Nanobody variants against acyl carrier protein

Target, acyl carrier protein: MDEAAVMNVIAEQLNVSADTLTHDTVFADLGADSLDLFQIISALEETFDMEFDNDEAEKIKTIGDAIDYIKNVLEN

Starting nanobody, numbered sequentially along the chain: QVQLVETGGGLVQPGGSLRLSCTASGFTISSHYMYWVRQAPGKGLEWLSGIKGKRGHKSYARSVKGRFTISRDNAKNTLYLQMNSLQPDDTAVYFCVKVEFSSIGRSSTTYWGQGTQVTVSS

Backbone model:
């Protein structure tokens, strides 16, 4: 699972530098609104050929949460 | 060229229903992520619902889950939003949005319709 790809998706969507992002980064602290978040989710689904469960997607608060979710889906 | 045209907005009393339509041209809606987004007066954009790719999985914001239903008619290349139990705070301009993914960097861009006004007032 390519964590750098996750960082690049987020950086491009929110217009921030990828090297400022960490697993502990909170999406809300980057100024992401609900549209930003669902655009990011959609891009991650396309990148990793997977689908986020709607209820589990609502629990994602940090970049690390997103990475962990993707790892769990792809490895199980 | 990509075009999205929303119709079906209007004035409705609280508790009422409306069905919004979004007719697409220049692409096939069944192969793309499509969103409904709204903007209430003086507020930011709020994502409401999406339908995902070929599989057509549907998702909803908590604020509208159970009241709004997204659907599509592939033969008419048209996206729908059925809105039930409308309340005054549902008053907004409603937009149909196509999501296009870049092959470089896995970024996405959005294409927007002009929007259709929905007003819920007694």

Every structure and outcome here reflects a computed view of the interface, and none is a lab measurement.

The first variant is Ser108Gln, in the binder's CDR3. Ser108 hydrogen-bonds to target Gln13 through both backbone and side chain. Once the swap is in place, the binder is predicted to hold the target more loosely. No reliable pose emerges, so contacts cannot explain the loss. The starting design remains the parent, the best design so far and the base for the next swap.

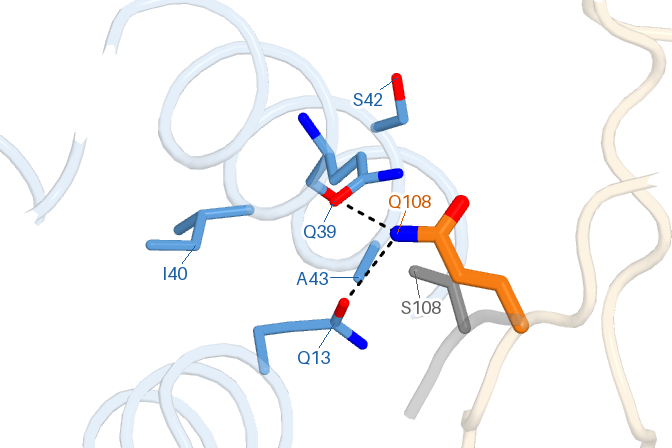
Ser108Gln beside target Gln13, Gln39 and Ser42, with the old side chain gray, the new one orange and target residues blue. Only one of the repeated predictions is pictured each time, with dashes for its possible hydrogen bonds; a bond that most other predictions lack is treated as absent in the text.

Ile104Gly removes a CDR3 side chain that only grazes target Glu12. In terms of predicted binding, it is an improvement over the parent. The Gly104 backbone hydrogen-bonds to target Thr47, and the backbone of binder Arg106 gains a bond to target Gln13. Shedding a branched side chain may let the loop settle against the target. This variant becomes the parent.

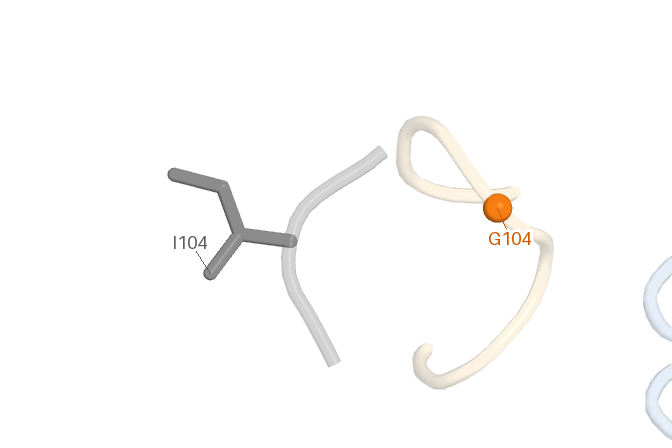
Ile104Gly, with the old binder laid onto the new pose and no target residue close enough to draw.

Tyr33Glu changes a CDR1 residue that rests against target Ser42 and hydrogen-bonds to target Glu45. Computationally, the variant binds unfavorably compared with the parent. Glu33 bonds to Ser42, but the link to Glu45 goes, as does the bond from binder Arg106 to target Gln13. Replacing a hydrogen-bond donor with a negative charge probably suits this acidic helix poorly.

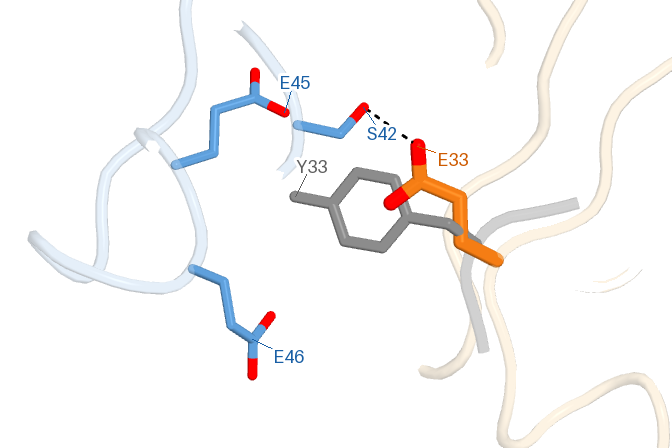
Tyr33Glu with target Ser42, Glu45 and Glu46.

Gly105Met adds a long side chain where CDR3 brushes target Ala43, Glu46 and Thr47. The prediction is that it makes the nanobody a far looser binder than the parent. The variant cannot be placed on the target with confidence. There may be no room for methionine so near the helix, or the loop may need glycine's flexibility.

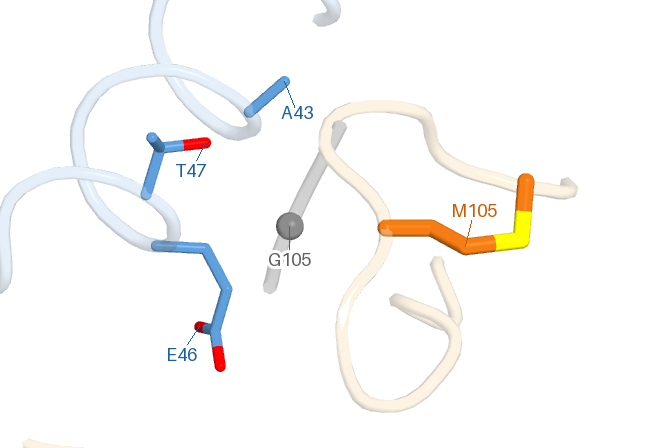
Gly105Met laid onto the parent's pose, with target Ala43, Glu46 and Thr47.

Ser107Asp alters a CDR3 serine that lies against target Glu12. As modelled, the variant looks like a step backward. Asp107 keeps that contact but brings its negative charge close to the glutamate's, so repulsion is the likely cost. Binder Tyr35 also loses its hydrogen bond to the backbone of target Phe38.

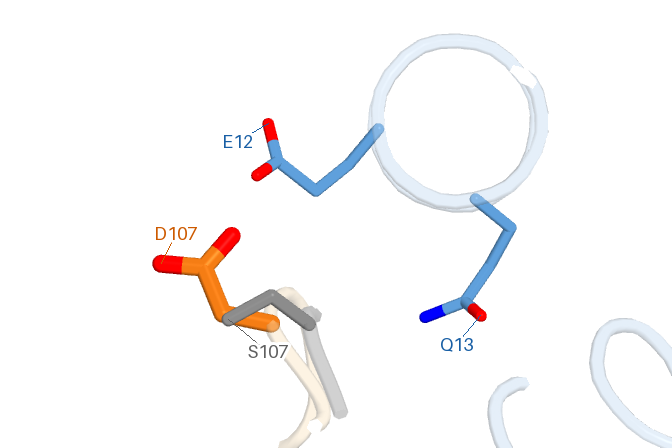
Ser107Asp with target Glu12 and Gln13.

Ser108Asn replaces the CDR3 serine that hydrogen-bonds to target Gln13. The entry for this swap lists its predicted effect on binding as unfavorable. Asn108 still bonds to Gln13, so the contacts do not account for the result. The larger amide may simply fit less comfortably than a hydroxyl.

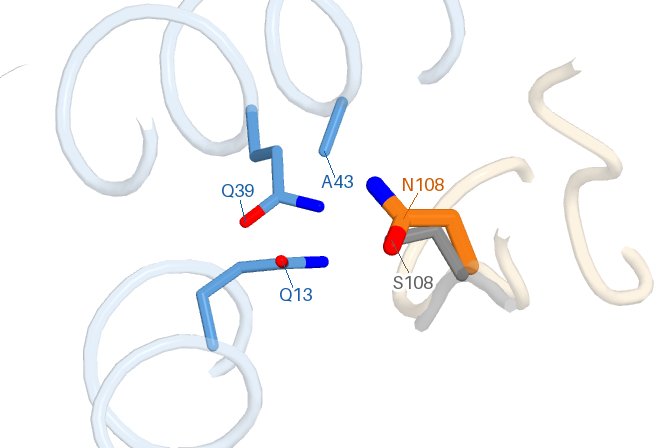
Ser108Asn with target Gln13, Gln39 and Ala43.

Thr110Lys lengthens a CDR3 residue that scarcely reaches target Gln39. With this swap made, the binder is expected to grip the target more loosely. Lys110 lies against Gln39, and binder Tyr35 trades its hydrogen bonds to target Ser42 and the Phe38 backbone for a bond to Gln39 and packing against Phe38. Binder Arg55 gains contact with target Glu51, while binder Ser59 leaves target Asn54. The disturbance around Tyr35 may outweigh the gains.

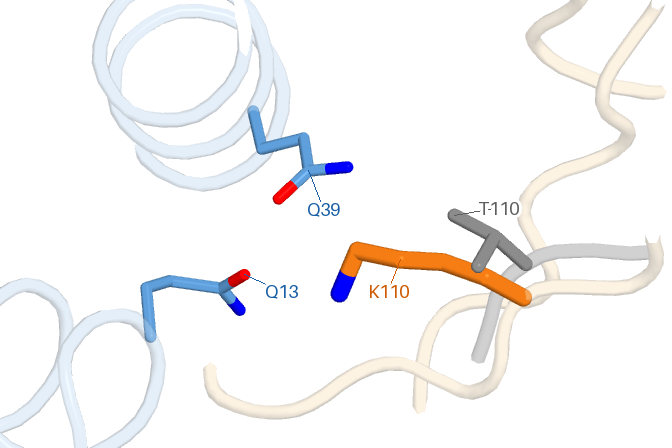
Thr110Lys with target Gln13 and Gln39.

Arg55Ser shortens a CDR2 residue that has only glancing contact with Glu51, in a target loop. For computed binding, it is a step up from the parent. Ser55 hydrogen-bonds to Glu51. Although arginine has the complementary charge, a short hydroxyl at a suitable distance probably serves better than a long, mobile side chain that hardly engages. The swap joins Ile104Gly in the parent.

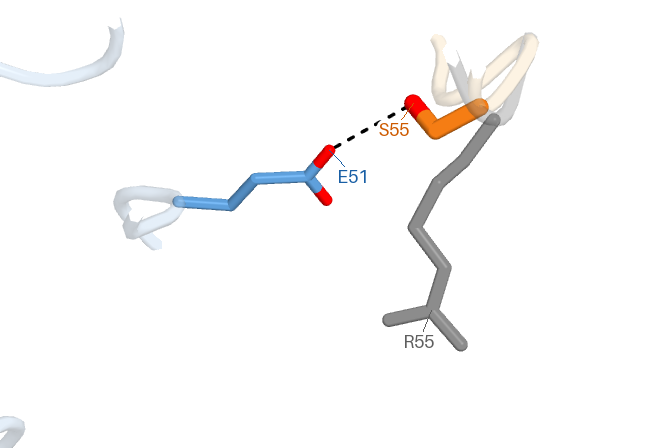
Arg55Ser with target Glu51.

Lys58Arg keeps the positive charge at a CDR2 position that skims target Asn54. Computationally, the binder carrying it binds comparably to the parent. Arg58 makes no lasting contact with the target, which suggests that neither side chain contributes much. The parent keeps Lys58.

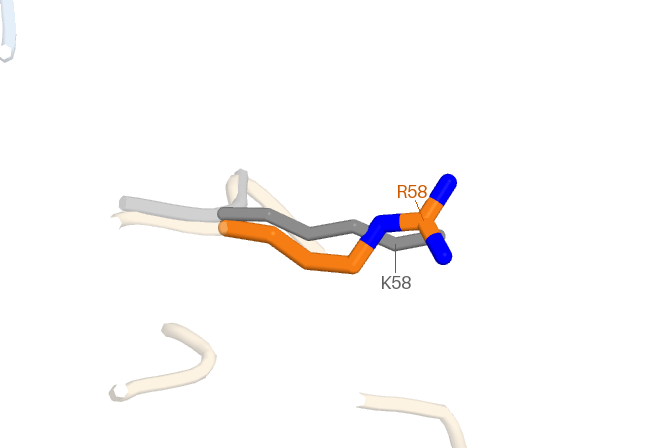
Lys58Arg, with no target residue close enough to draw.

Tyr33Gln puts a neutral amide in place of the CDR1 ring, which now leans on target Ser42 and Glu45 and hydrogen-bonds to the latter. It likely makes a looser binder than the parent, by prediction. Gln33 bonds only to Ser42. Binder Tyr35, His57 and Arg106 also lose their packing against target Gln39, Glu51 and Glu12, respectively. Since a neutral replacement loses too, the ring's bulk and reach seem to matter apart from charge.

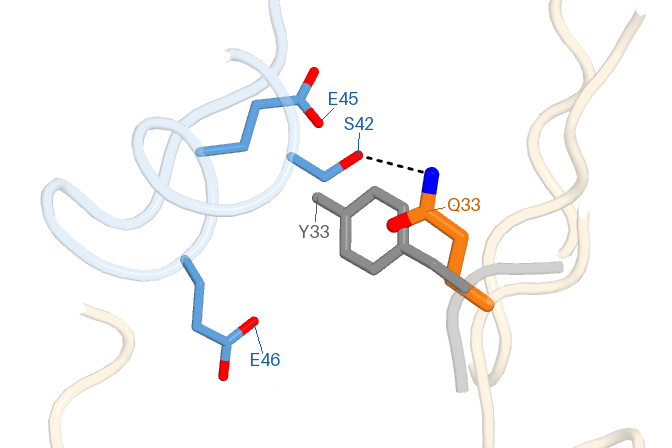
Tyr33Gln with target Ser42, Glu45 and Glu46.

Ser108Gln comes up again, on a parent that now carries Ser55 and Gly104 and whose Ser108 still bonds to target Gln13. In the prediction, this variant looks like a large step backward. Gln108 leaves Gln13 to lie against target Gln39 and bond to its backbone. Binder Tyr35 shifts, bonding to Gln39 instead of target Ser42 and the Phe38 backbone. As with Thr110Lys, a longer side chain near Gln39 appears to unsettle Tyr35.

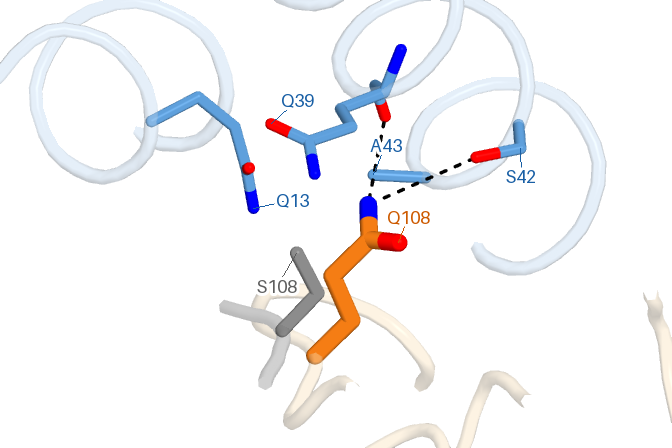
Ser108Gln with target Gln13, Gln39, Ser42 and Ala43.

Ser108Asp exchanges the same hydroxyl, the partner of target Gln13, for a carboxylate. Its computed effect on binding goes down as unfavorable. Asp108 finds no stable contact, and binder Arg106 comes away from target Asn8. Extra bulk and a negative charge near an acidic surface could both contribute.

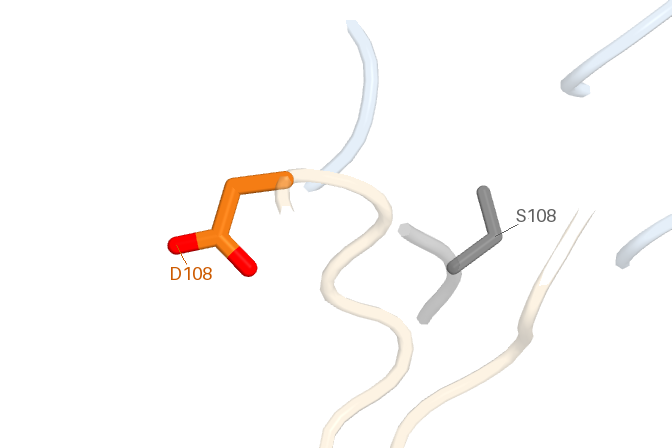
Ser108Asp, with the old binder laid onto the new pose and no target residue close enough to draw.

Ser103Gly trims a CDR3 residue that has no persistent contact with the target. Once it is in place, the binder is predicted to hold the target more tightly. Gly103 makes no regular contact either, but binder Ser107 gains a hydrogen bond to target Glu12, while binder Arg106 lifts off target Val9 and Glu12. The benefit is presumably indirect, with glycine permitting a better loop shape. This variant becomes the parent.

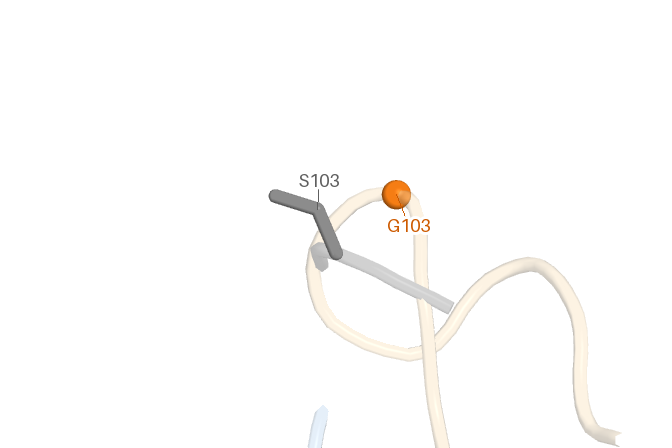
Ser103Gly, with no target residue close enough to draw.

Tyr33Leu puts an aliphatic side chain where the CDR1 tyrosine covers target Ser42 and Glu45 and bonds to Glu45. In terms of modelled binding, it is a step backward from the parent. Leu33 only brushes Ser42, and its side chain cannot hydrogen-bond. Taken with the glutamate and glutamine variants, this suggests that the site favors a ring with a donor at its tip.

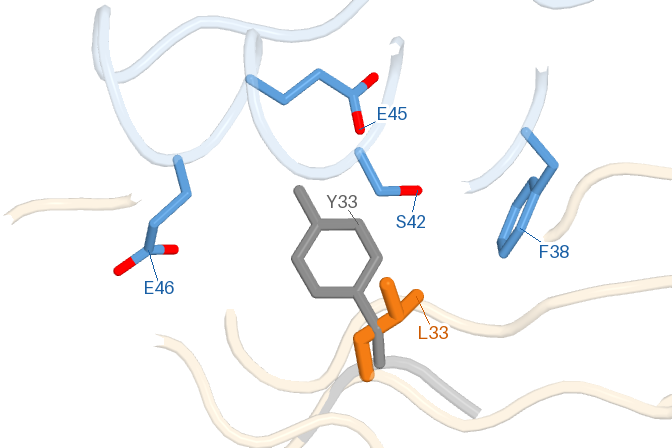
Tyr33Leu with target Phe38, Ser42, Glu45 and Glu46.

Phe101Val shrinks the CDR3 residue that lies across target Ser42, Ala43 and Glu46. Computationally, the variant binds very unfavorably compared with the parent. Its pose is too uncertain for contacts to be read. Valine is probably too short to cover the stretch of helix that the flat phenyl ring buries.

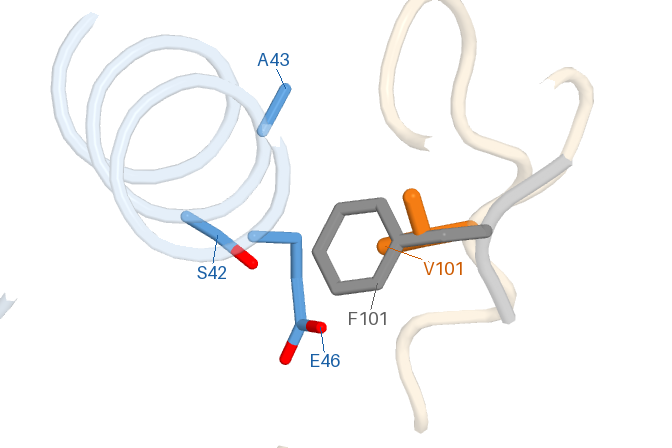
Phe101Val with target Ser42, Ala43 and Glu46.

Gly104Asn adds a side chain to a CDR3 glycine that, in this parent, lightly touches target Glu46 and Thr47. The swap is expected to make the nanobody a looser binder. The Asn104 backbone bonds to Thr47, and binder Lys52 to the backbone of target Met50, but binder His57 and Ser107 lose their hydrogen bonds to target Glu51 and Glu12. Glycine outranks both isoleucine and asparagine here, so its small size or flexibility may matter more than the Thr47 bond itself.

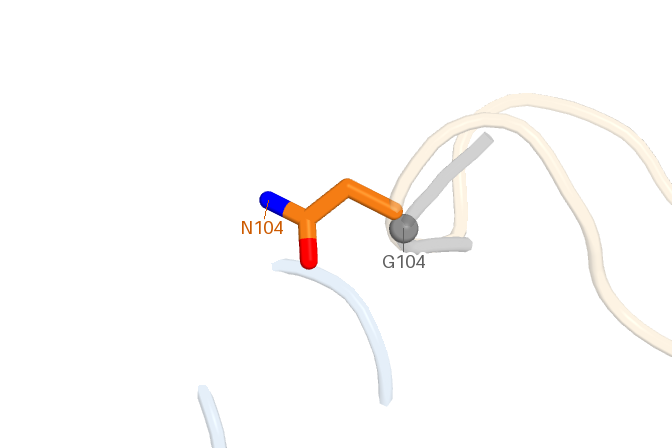
Gly104Asn, with no target residue close enough to draw.

Ser108Arg brings a long, positive side chain to the CDR3 site that bonds to target Gln13. The entry for it lists a strongly unfavorable predicted effect on binding. Arg108 keeps the bond and spreads over target Gln13 and Gln39, while binder Ser107 loses its bond to target Glu12. These contacts hardly explain so large a drop. Every replacement tried here is bigger than serine and ranks lower regardless of charge, which points to a size limit.

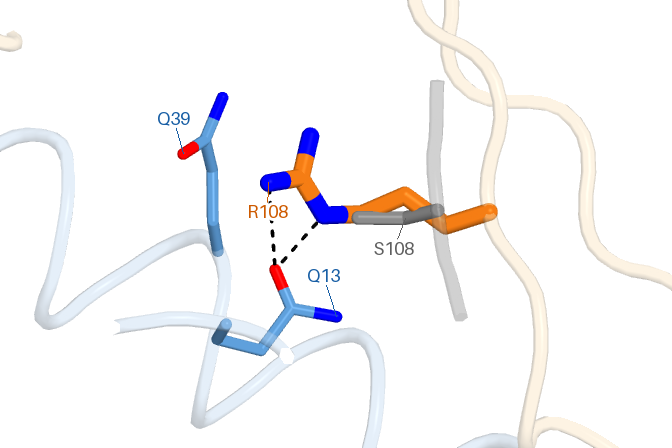
Ser108Arg with target Gln13 and Gln39.

Ser59Lys extends a CDR2 residue that sits against target Asn54. With the lysine installed, the binder is predicted to bind more tightly. Lys59 runs along target Phe38, Phe52 and Asn54, forms a salt bridge with target Glu45 and hydrogen-bonds to the Phe52 backbone. Binder Tyr33 and Lys52 also gain bonds to the backbones of target Ser42 and Met50, respectively. Lysine seems to suit the site because its hydrocarbon stem meets aromatic residues while its charged tip reaches an acid. The swap is carried forward.

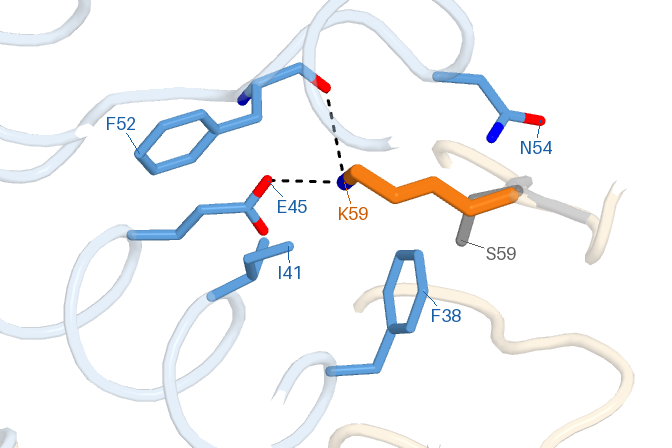
Ser59Lys with target Phe38, Ile41, Glu45, Phe52 and Asn54.

Tyr35Gln replaces a CDR1 ring that nestles against target Leu35 and Gln39 and hydrogen-bonds to target Ser42 and the Phe38 backbone. For predicted binding, it is a step down from the parent. Binder Gln35 only grazes Leu35 and Gln39. The backbone of binder Arg62 gains a bond to target Glu58, but binder Tyr33 loses its bond to the Ser42 backbone and binder Trp47 its packing against target Ser34. Glutamine probably lacks the size to fill the tyrosine's place, and the parent stands.

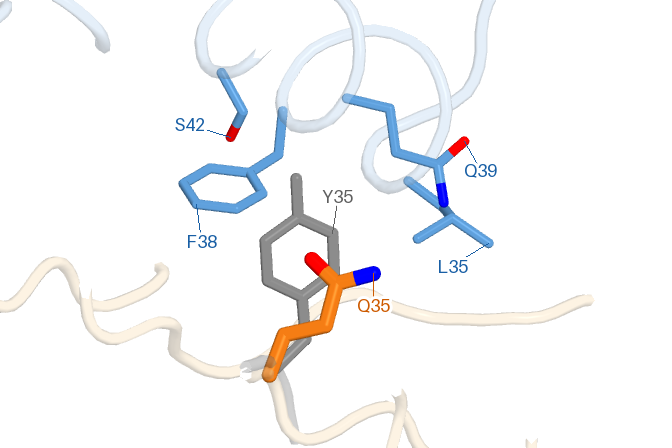
Tyr35Gln with target Leu35, Phe38, Gln39 and Ser42.

The best design overall carries Arg55Ser, Ser59Lys, Ser103Gly and Ile104Gly. It is predicted to bind far better than the start, and its interface is modelled with confidence.

Final nanobody: QVQLVETGGGLVQPGGSLRLSCTASGFTISSHYMYWVRQAPGKGLEWLSGIKGKSGHKKYARSVKGRFTISRDNAKNTLYLQMNSLQPDDTAVYFCVKVEFSGGGRSSTTYWGQGTQVTVSS

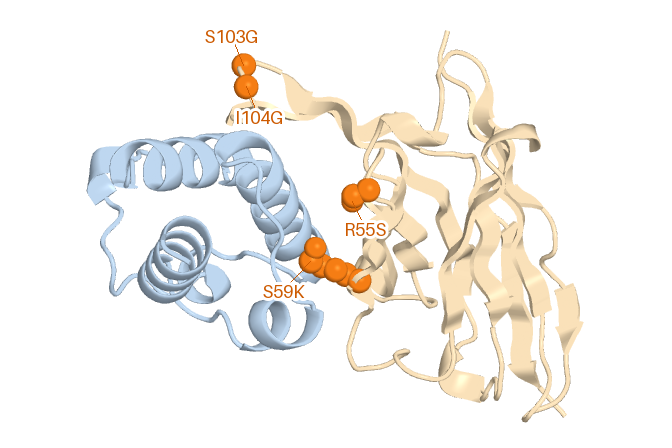
The whole final complex, with the target pale blue, the binder pale orange and side chains that differ from the start as orange spheres.

The predictions favor aromatic side chains along the target helix from Ser34 to Thr47. Binder Tyr33 and Tyr35 combine ring packing with hydrogen bonds, Phe101 covers the helix around target Ala43, and every swap tried at these positions ranks lower. The binder's framework residues Leu45, Trp47 and Trp112 gather around target Leu35, though no variant tests them.

Around CDR2, the predictions favor donors and positive charges that reach a partner. Binder Lys59 pairs with target Glu45 beside Phe38 and Phe52, while binder Lys52, initially paired with Glu45, ends up with Ser55 and His57 at target Glu51. The binder's framework Lys65 pairs with target Asp55. Positive charge alone does not seem enough, since serine outranks arginine at binder positions 55 and 108.

In CDR3 after Phe101, the predictions favor small residues: glycine at 103, 104 and 105, and serine at 107 and 108 to hydrogen-bond with target Glu12 and Gln13. They disfavor acidic side chains at binder positions 33, 107 and 108, long side chains that crowd target Gln39, and the loss of the rings at binder positions 33, 35 and 101.